Substitutions in a nanobody designed against a Paenibacillus BC1872 family protein

The target was a BC1872 family protein from Paenibacillus, possibly a single domain of it. The site combined a largely nonpolar helical surface with neighboring loops and several charged side chains.

Target sequence: MTREEILKLEGRLLDAAVAKHVMGWTDFTPIDPDYDFTVRANGRNSNYATSPDGKRTWFPVYHREISSAWEVLNKLIQLGMEINVGFYEKWDCAIDYRGTQYDEQAETAPEAICKASLLAVLGI

Starting nanobody: EVQLVESGGGVVQPGGSLRLSCVASRITLSSNSMAWYRQTPGNQRDWLATILSGGIEFYADSVKGRFTVSRDNAKNTVYLQMNSLRPEDTALYYCRDLKRGYWGQGTLVTVSS

This is the structural model for those sequences.
């Protein structure tokens, strides 16, 4: 698992990675990269999992919805990370954790937050 | 044209192991997210496992702890290691590229005594 490969994650695939490794979601259905929320007639919804609270539902659109990305920031604070989010031509999320800094930039704040948080939790 | 080629299927006894391979032609798998499915006659394809770019893995409940998805970027190959095989694992196994939705031709796994 390399930093470069993780940083290529986009969209719902990035959301699935954040849901699993940062936010503690479990028991995933198939990940569908084409839709935020998939409803199937046979009851086999894609992008579905068990939340940390034990509820089965679609995992949030962390990479795009600022309210969902805010939940990611709160989780990182609970994990003892120090965080700075700013805008300097692009959105930047800088995380200090256990003596290491994890910085990522993106076109939007939710994307920067998702990528930086994933790298920090994975330690890469 | 892009093709995904599965291999490694065969006949194995219950409790046995197999490793399936999925090799892509004309695309580089290192930046792709890939999935494994299986299908029995008369049924829809069932999802088994997904490996994202970067190597993050997801599994269906039916195979957790028995199956492991992995990749080898140097060989442009994705693997499915299947352990503790059961007769109900008998199926045609497919890999799928999630970016474009390509499917392979399938490789047959038969688990019987």
């Amino acid at each position: 698992m390399t930093r470069e490969e993780i940083l290529k994650l986009e969209g719902r695939l990035l959301d699935a990675a954040v849901a699993k490794h940062v936010m503690g979601w479990t028991d995933f259905t198939p990940i569908d990269p084409d839709y935020d929320f998939t409803v199937r007639a046979n009851g086999r919804n894609s992008n579905y999992a068990t939340s940390p609270d034990g509820k089965r539902t679609w995992f949030p659109v962390y990479h795009r919805e600022i309210s969902s990305a805010w939940e990611v920031l709160n989780k990182l604070i609970q994990l003892g990370m120090e965080i700075n989010v700013g805008f300097y031509e692009k959105w930047d999320c800088a995380i200090d954790y256990r003596g290491t800094q994890y910085d990522e930039q993106a076109e939007t704040a939710p994307e920067a937050i998702c990528k930086a948080s994933l790298l920090a939790v994975l330690g890469i | 044209e892009v093709q995904l080629v599965e291999s490694g299927g065969g006949v194995v006894q219950p409790g046995g192991s197999l490793r399936l391979s999925c090799v892509a032609s004309r695309i580089t798998l290192s930046s792709n997210s890939m999935a494994w499915y299986r299908q029995t006659p008369g049924n829809q394809r069932d999802w088994l496992a997904t490996i994202l770019s970067g190597g993050i893995e997801f599994y269906a409940d039916s195979v957790k702890g028995r199956f492991t998805v992995s990749r080898d970027n140097a060989k442009n190959t994705v693997y499915l290691q299947m352990n503790s095989l059961r007769p109900e694992d008998t199926a045609l196994y497919y890999c799928r590229d999630l970016k474009r939705g390509y499917w392979g031709q399938g490789t047959l796994v038969t688990v019987s005594s």

Residues were numbered sequentially along each chain, not by an antibody scheme. All structures and outcomes here came from computation, and none was measured in an assay.

At the start, the binder's CDR2 lay against the helices, with Leu52, Ile56 and Phe58 making nonpolar contacts. Framework Trp47 rested on target Thr29 and Pro30, and framework Lys64 paired with target Asp27. Each step was made on, and compared with, the best design so far, called the reference.

Step 1 was Gly55Val in CDR2, and predicted affinity increased. Glycine had only grazed target Met1, whereas valine packed against Thr2. Binder Ile56 also reached target Leu122, and a hydrogen bond to target Glu5 passed from Ser53 to the backbone of Gly54. The added nonpolar surface probably seated the loop more snugly. This design became the reference.

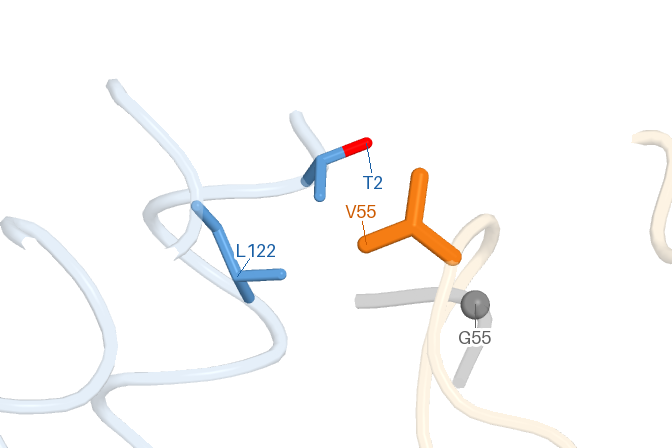
Gly55Val near target Thr2 and Leu122, with the old binder laid onto the new pose (old side chain gray, new one orange, target residues blue). These views use one predicted model apiece and draw its polar contacts as dashes; the text goes by what most predictions agree on, which may be fewer bonds.

Step 2, Leu52Val in CDR2, was strongly disfavored by the calculation. Leucine had rested against target Leu9 and Leu13, and with valine the complex could not be modelled reliably. Valine is shorter and branches nearer the backbone, so it may have failed to reach the two leucines.

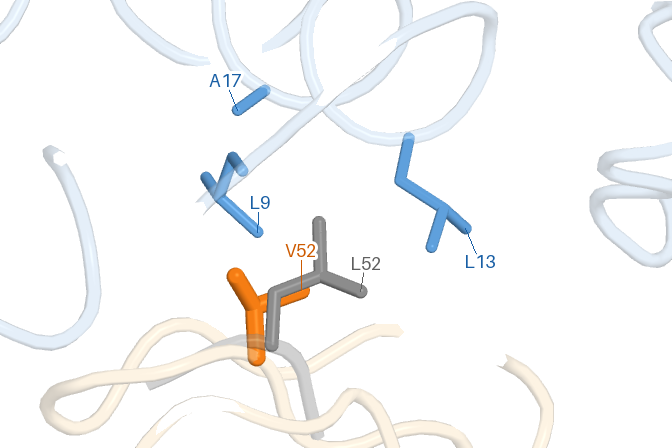
Leu52Val laid onto the earlier pose, with target Leu9, Leu13 and Ala17.

Step 3, Ser31Asp in CDR1, left predicted affinity about the same. Both side chains lay against target Lys8. Aspartate offered a complementary charge but formed no salt bridge in this model, and the substitution was not kept.

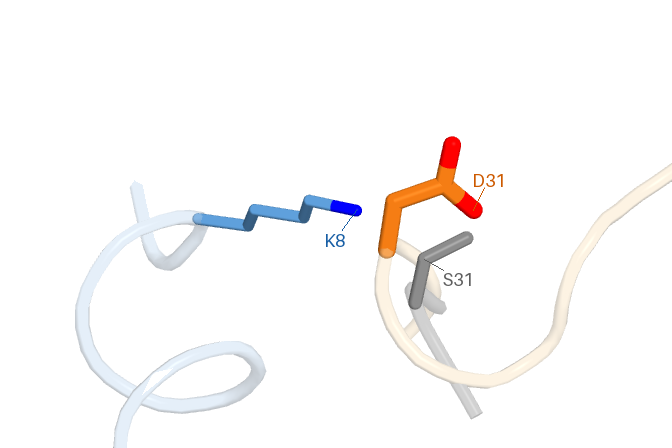
Ser31Asp beside target Lys8.

Step 4 made Ile56Leu in CDR2, and predicted affinity fell sharply. Isoleucine had fitted among target Ile6, Ala17, His21 and Leu122, while the variant had no dependable pose. The two residues are isomers, which suggested that this pocket selected for shape as well as hydrophobicity.

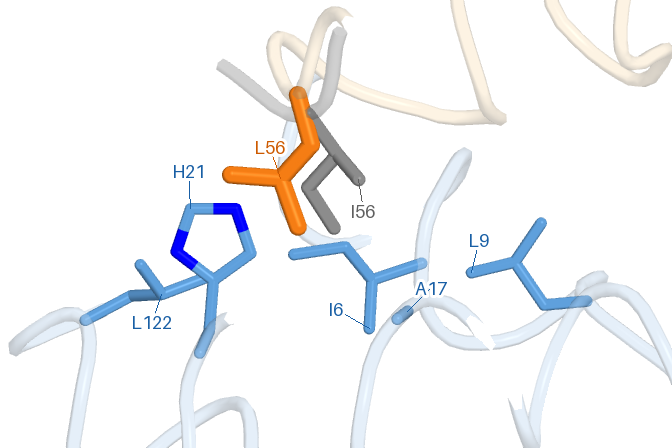
Ile56Leu laid onto the earlier pose, with target Ile6, Leu9, Ala17, His21 and Leu122.

Step 5 introduced Ser53Asn in CDR2, which the calculation heavily disfavored. Serine had sat against target Glu5, and with asparagine the binder's placement became uncertain. The larger amide may have crowded the loop where it approached the helix.

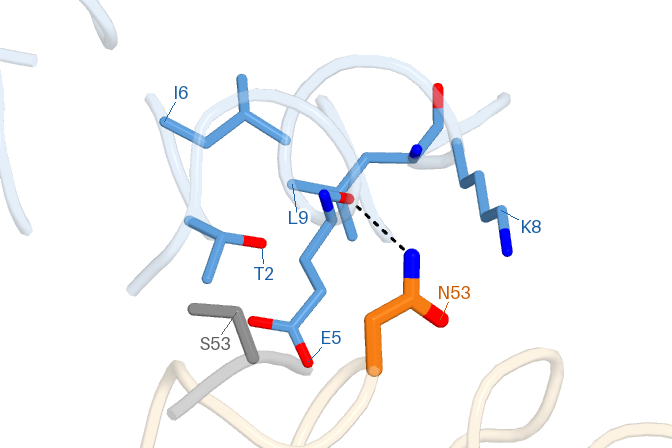
Ser53Asn with target Thr2, Glu5, Ile6, Lys8 and Leu9.

In step 6, Ile56Ser caused a large decrease in predicted affinity. No reliable complex emerged. A small polar side chain would presumably leave the space among target Ile6, Ala17, His21 and Leu122 poorly filled.

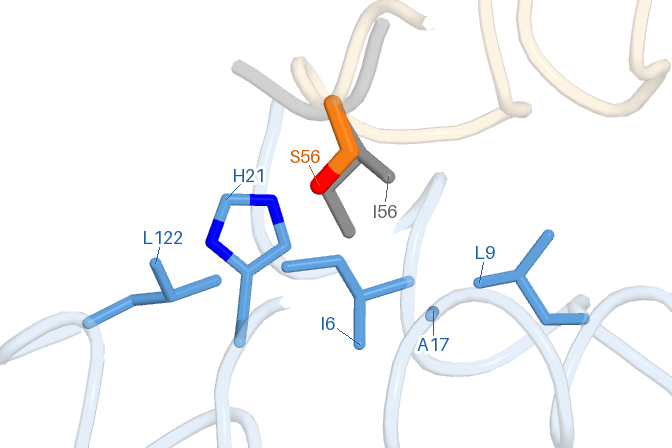
Ile56Ser laid onto the earlier pose, with target Ile6, Leu9, Ala17, His21 and Leu122.

Step 7 combined Ser33Phe in CDR1 with Ile56Val, and the pair was strongly disfavored by the calculation. Ser33 had touched target Leu13 and Ile56 had filled its pocket, but the variant could not be placed with confidence. The ring may have been too bulky, or valine too short, and the two effects could not be separated.

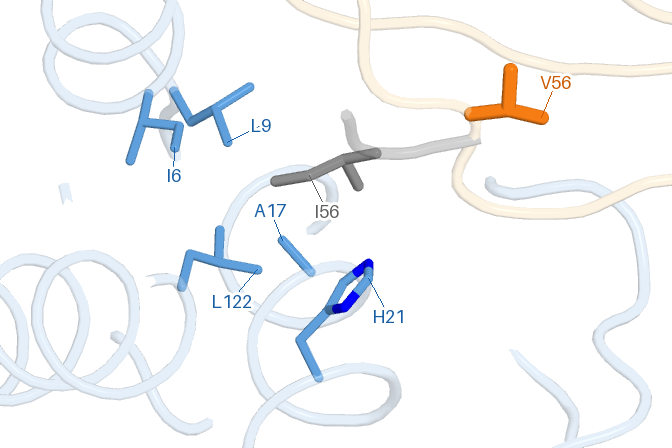
Ile56Val laid onto the earlier pose, with target Ile6, Leu9, Ala17, His21 and Leu122.

Step 8 paired Leu52Gly with Gly54Arg in CDR2, and predicted affinity dropped steeply. The pose was again unresolved. Glycine removed the side chain that had met target Leu9 and Leu13, while arginine added bulk where the backbone had hydrogen-bonded to Glu5. Either could have been enough.

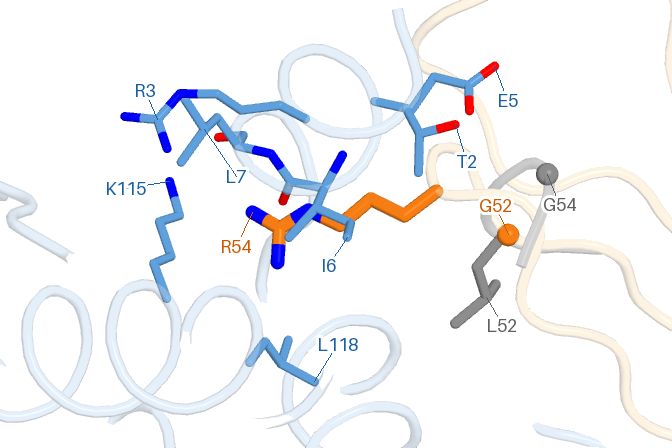
Gly54Arg and Leu52Gly laid onto the earlier pose, with target Thr2, Arg3, Glu5, Ile6, Leu7, Lys115 and Leu118.

Step 9 joined Ser31Asp to Gly101Lys in CDR3, and the calculation favored the pair. Gly101 had made no persistent contact, whereas lysine formed a salt bridge with Asp34 in a target loop. Position 31 lost its steady contact with target Lys8. Because Ser31Asp alone had been neutral, the new charge pair was the likelier source of the gain. Both substitutions entered the reference.

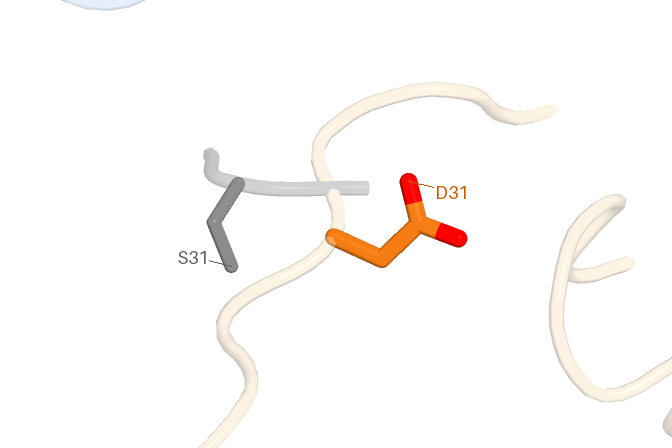
Ser31Asp, with the old binder laid onto the new pose and no target residue close enough to draw.

Step 10 was Leu98Val in CDR3, and a large loss of predicted affinity followed. Leucine had only brushed target Leu13, Ile31 and Pro33, yet valine left no trustworthy pose. Such light contacts did not explain the size of the loss, though leucine may also have supported the shape of CDR3.

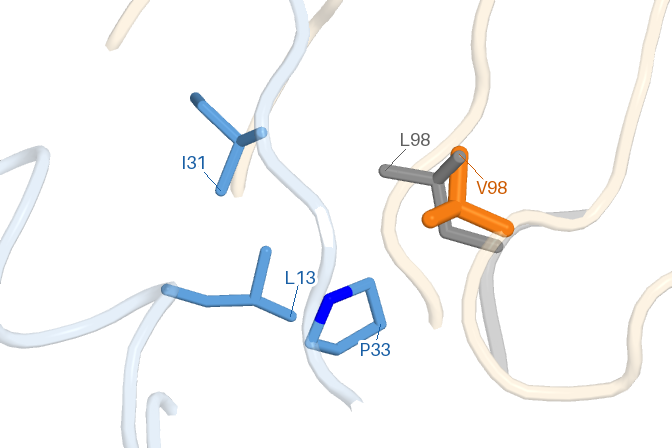
Leu98Val laid onto the earlier pose, with target Leu13, Ile31 and Pro33.

Step 11, Ser53Asn with Phe58Gly in CDR2, was heavily disfavored by the calculation. Ser53 had contacted target Glu5, and the Phe58 ring had bridged helical Ala16 and Lys20 to loop residues Phe28 and Ile31. The variant gave no reliable pose. Losing the ring probably left a gap, but Ser53Asn had already been damaging alone, so the cost of Phe58Gly remained unknown.

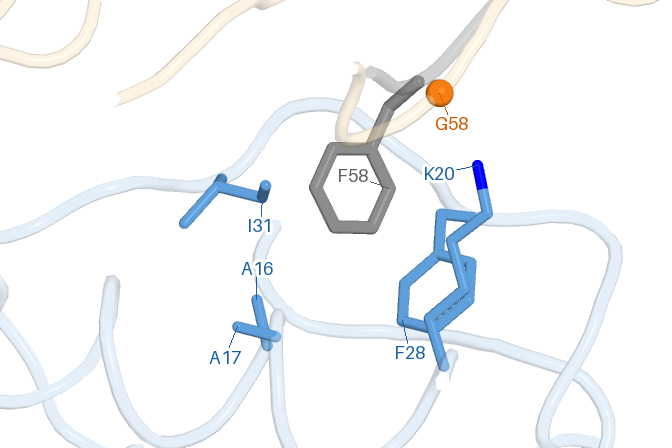
Phe58Gly laid onto the earlier pose, with target Ala16, Ala17, Lys20, Phe28 and Ile31.

With Ser53Val in step 12, predicted affinity decreased greatly. Valine lay against target Lys8 and Leu9 in place of Glu5. Binder Ile56 lost target Ile6 and Leu122, and framework Arg71 lost its salt bridge to Glu5. As suspected for asparagine, a side chain larger than serine appeared to displace the loop.

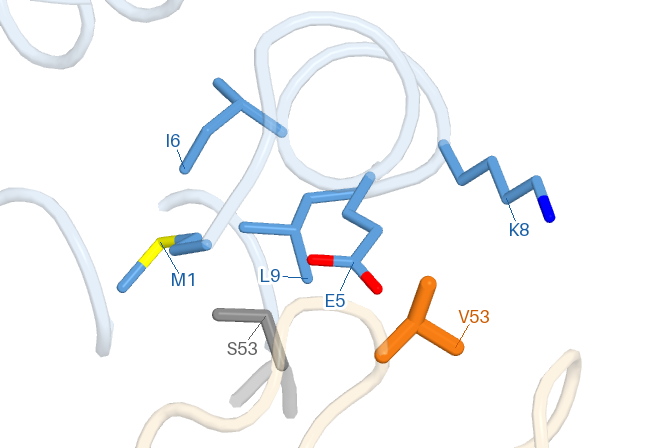
Ser53Val with target Met1, Glu5, Ile6, Lys8 and Leu9.

Step 13, Arg100Tyr in CDR3, was favored by the calculation. Neither residue contacted the target consistently, but neighboring Lys101 gained a second salt bridge, to target Asp32. The benefit therefore seemed indirect, perhaps through a loop conformation that presented the lysine better. Tyr100 was carried into the reference.

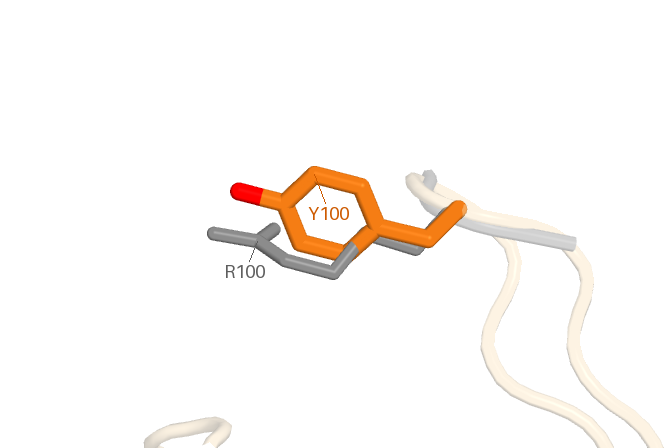
Arg100Tyr, with no target residue close enough to draw.

Step 14 brought in Leu52Phe, and predicted affinity fell a long way. The contacts with target Leu9 and Leu13 gave way to an uncertain pose. Since both smaller valine and larger phenylalanine were disfavored, this patch seemed to need leucine's particular size and shape.

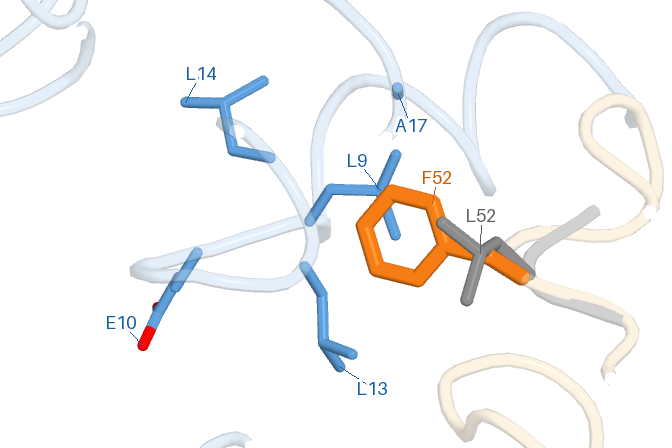
Leu52Phe laid onto the earlier pose, with target Leu9, Glu10, Leu13, Leu14 and Ala17.

Step 15 repeated Ser53Val on the updated reference, where the calculation strongly disfavored it. Valine kept target Glu5 and added Leu9, but the Gly54 backbone bond to Glu5 disappeared. Binder Val55 slid from target Thr2 to Met1, and Ile56 lost Leu122. The extra local contact apparently came at the expense of the neighbors' fit.

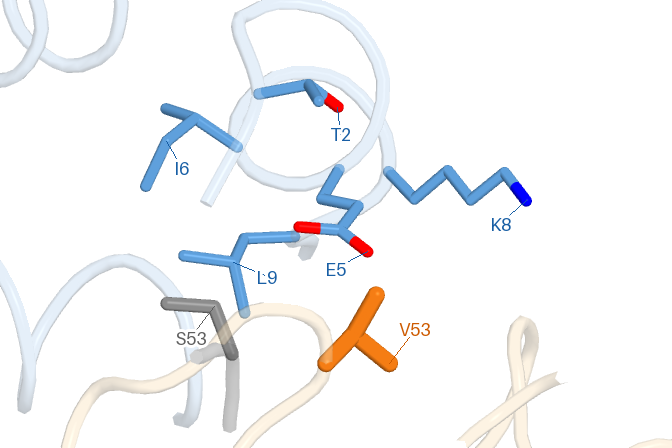
Ser53Val with target Thr2, Glu5, Ile6, Lys8 and Leu9.

Step 16 combined Thr28Asp in CDR1 with Ser53Val, and predicted affinity decreased. Position 28 had no steady contact before or after, while Val53 moved from target Glu5 to Lys8. The binder again lost the Gly54 hydrogen bond, the Val55 contact with target Thr2 and the Ile56 contact with Leu122. This pattern implicated valine, although the contacts did not show why the loss was milder than with valine alone.

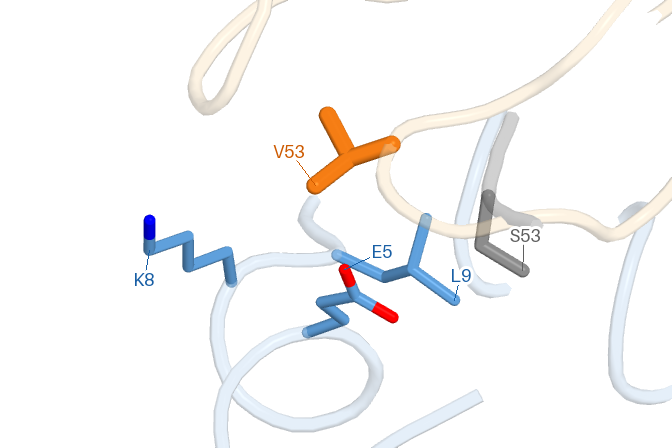
Ser53Val near target Glu5, Lys8 and Leu9, with the old binder laid onto the new pose.

In step 17, Thr28Asp alone made no appreciable difference to predicted affinity. Neither threonine nor aspartate engaged the target, which supported attributing the preceding loss to Val53. The reference stayed as it was.

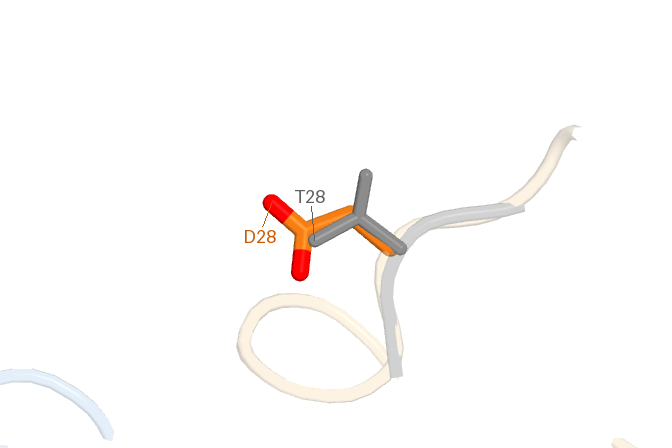
Thr28Asp, with no target residue close enough to draw.

Step 18 was Ser33Met in CDR1, and predicted affinity decreased sharply. Serine had only skimmed target Leu9 and Leu13. Methionine packed against both, but binder Lys101 lost its salt bridge to target Asp32. The longer side chain may have nudged CDR3 or the whole binder out of position.

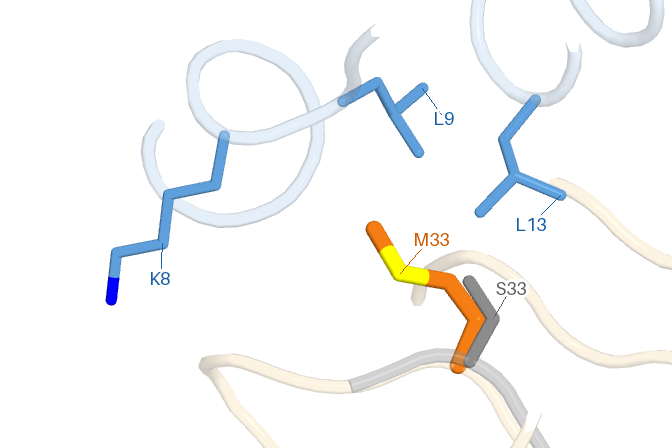
Ser33Met with target Lys8, Leu9 and Leu13.

The best design overall came from step 13 and carried Ser31Asp, Gly55Val, Arg100Tyr and Gly101Lys. The calculation strongly favored it over the start and modelled its interface with confidence. In that model, binder Asp31 did form a salt bridge with target Lys8.

Final nanobody: EVQLVESGGGVVQPGGSLRLSCVASRITLSDNSMAWYRQTPGNQRDWLATILSGVIEFYADSVKGRFTVSRDNAKNTVYLQMNSLRPEDTALYYCRDLKYKYWGQGTLVTVSS

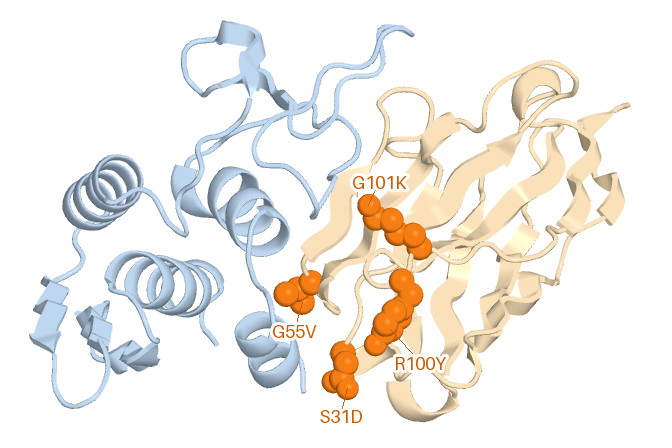
The whole final complex, with the target pale blue, the binder pale orange and side chains that differ from the start as orange spheres.

For this target, the predictions favored a closely fitted, nonpolar CDR2: leucine at 52 against target Leu9 and Leu13, isoleucine at 56 in the pocket of Ile6, Ala17, His21 and Leu122, and valine at 55 against Thr2. Binder Phe58 and the backbone hydrogen bonds of Gly54 and Glu57 completed this core, though none was tested alone. In CDR3, the predictions favored Leu98, lysine at 101 facing target Asp32 and Asp34, and tyrosine beside it. Framework residues supplied further modelled salt bridges, with Asp46, Lys64 and Arg71 meeting target Arg44, Asp27 and Glu5, respectively. Aspartate at binder position 28 or 31 was tolerated but brought no predicted gain by itself. The changes to avoid were enlarging the serines at 33 and 53 and reshaping the aliphatic side chains at 52, 56 and 98, where even conservative substitutions were strongly disfavored.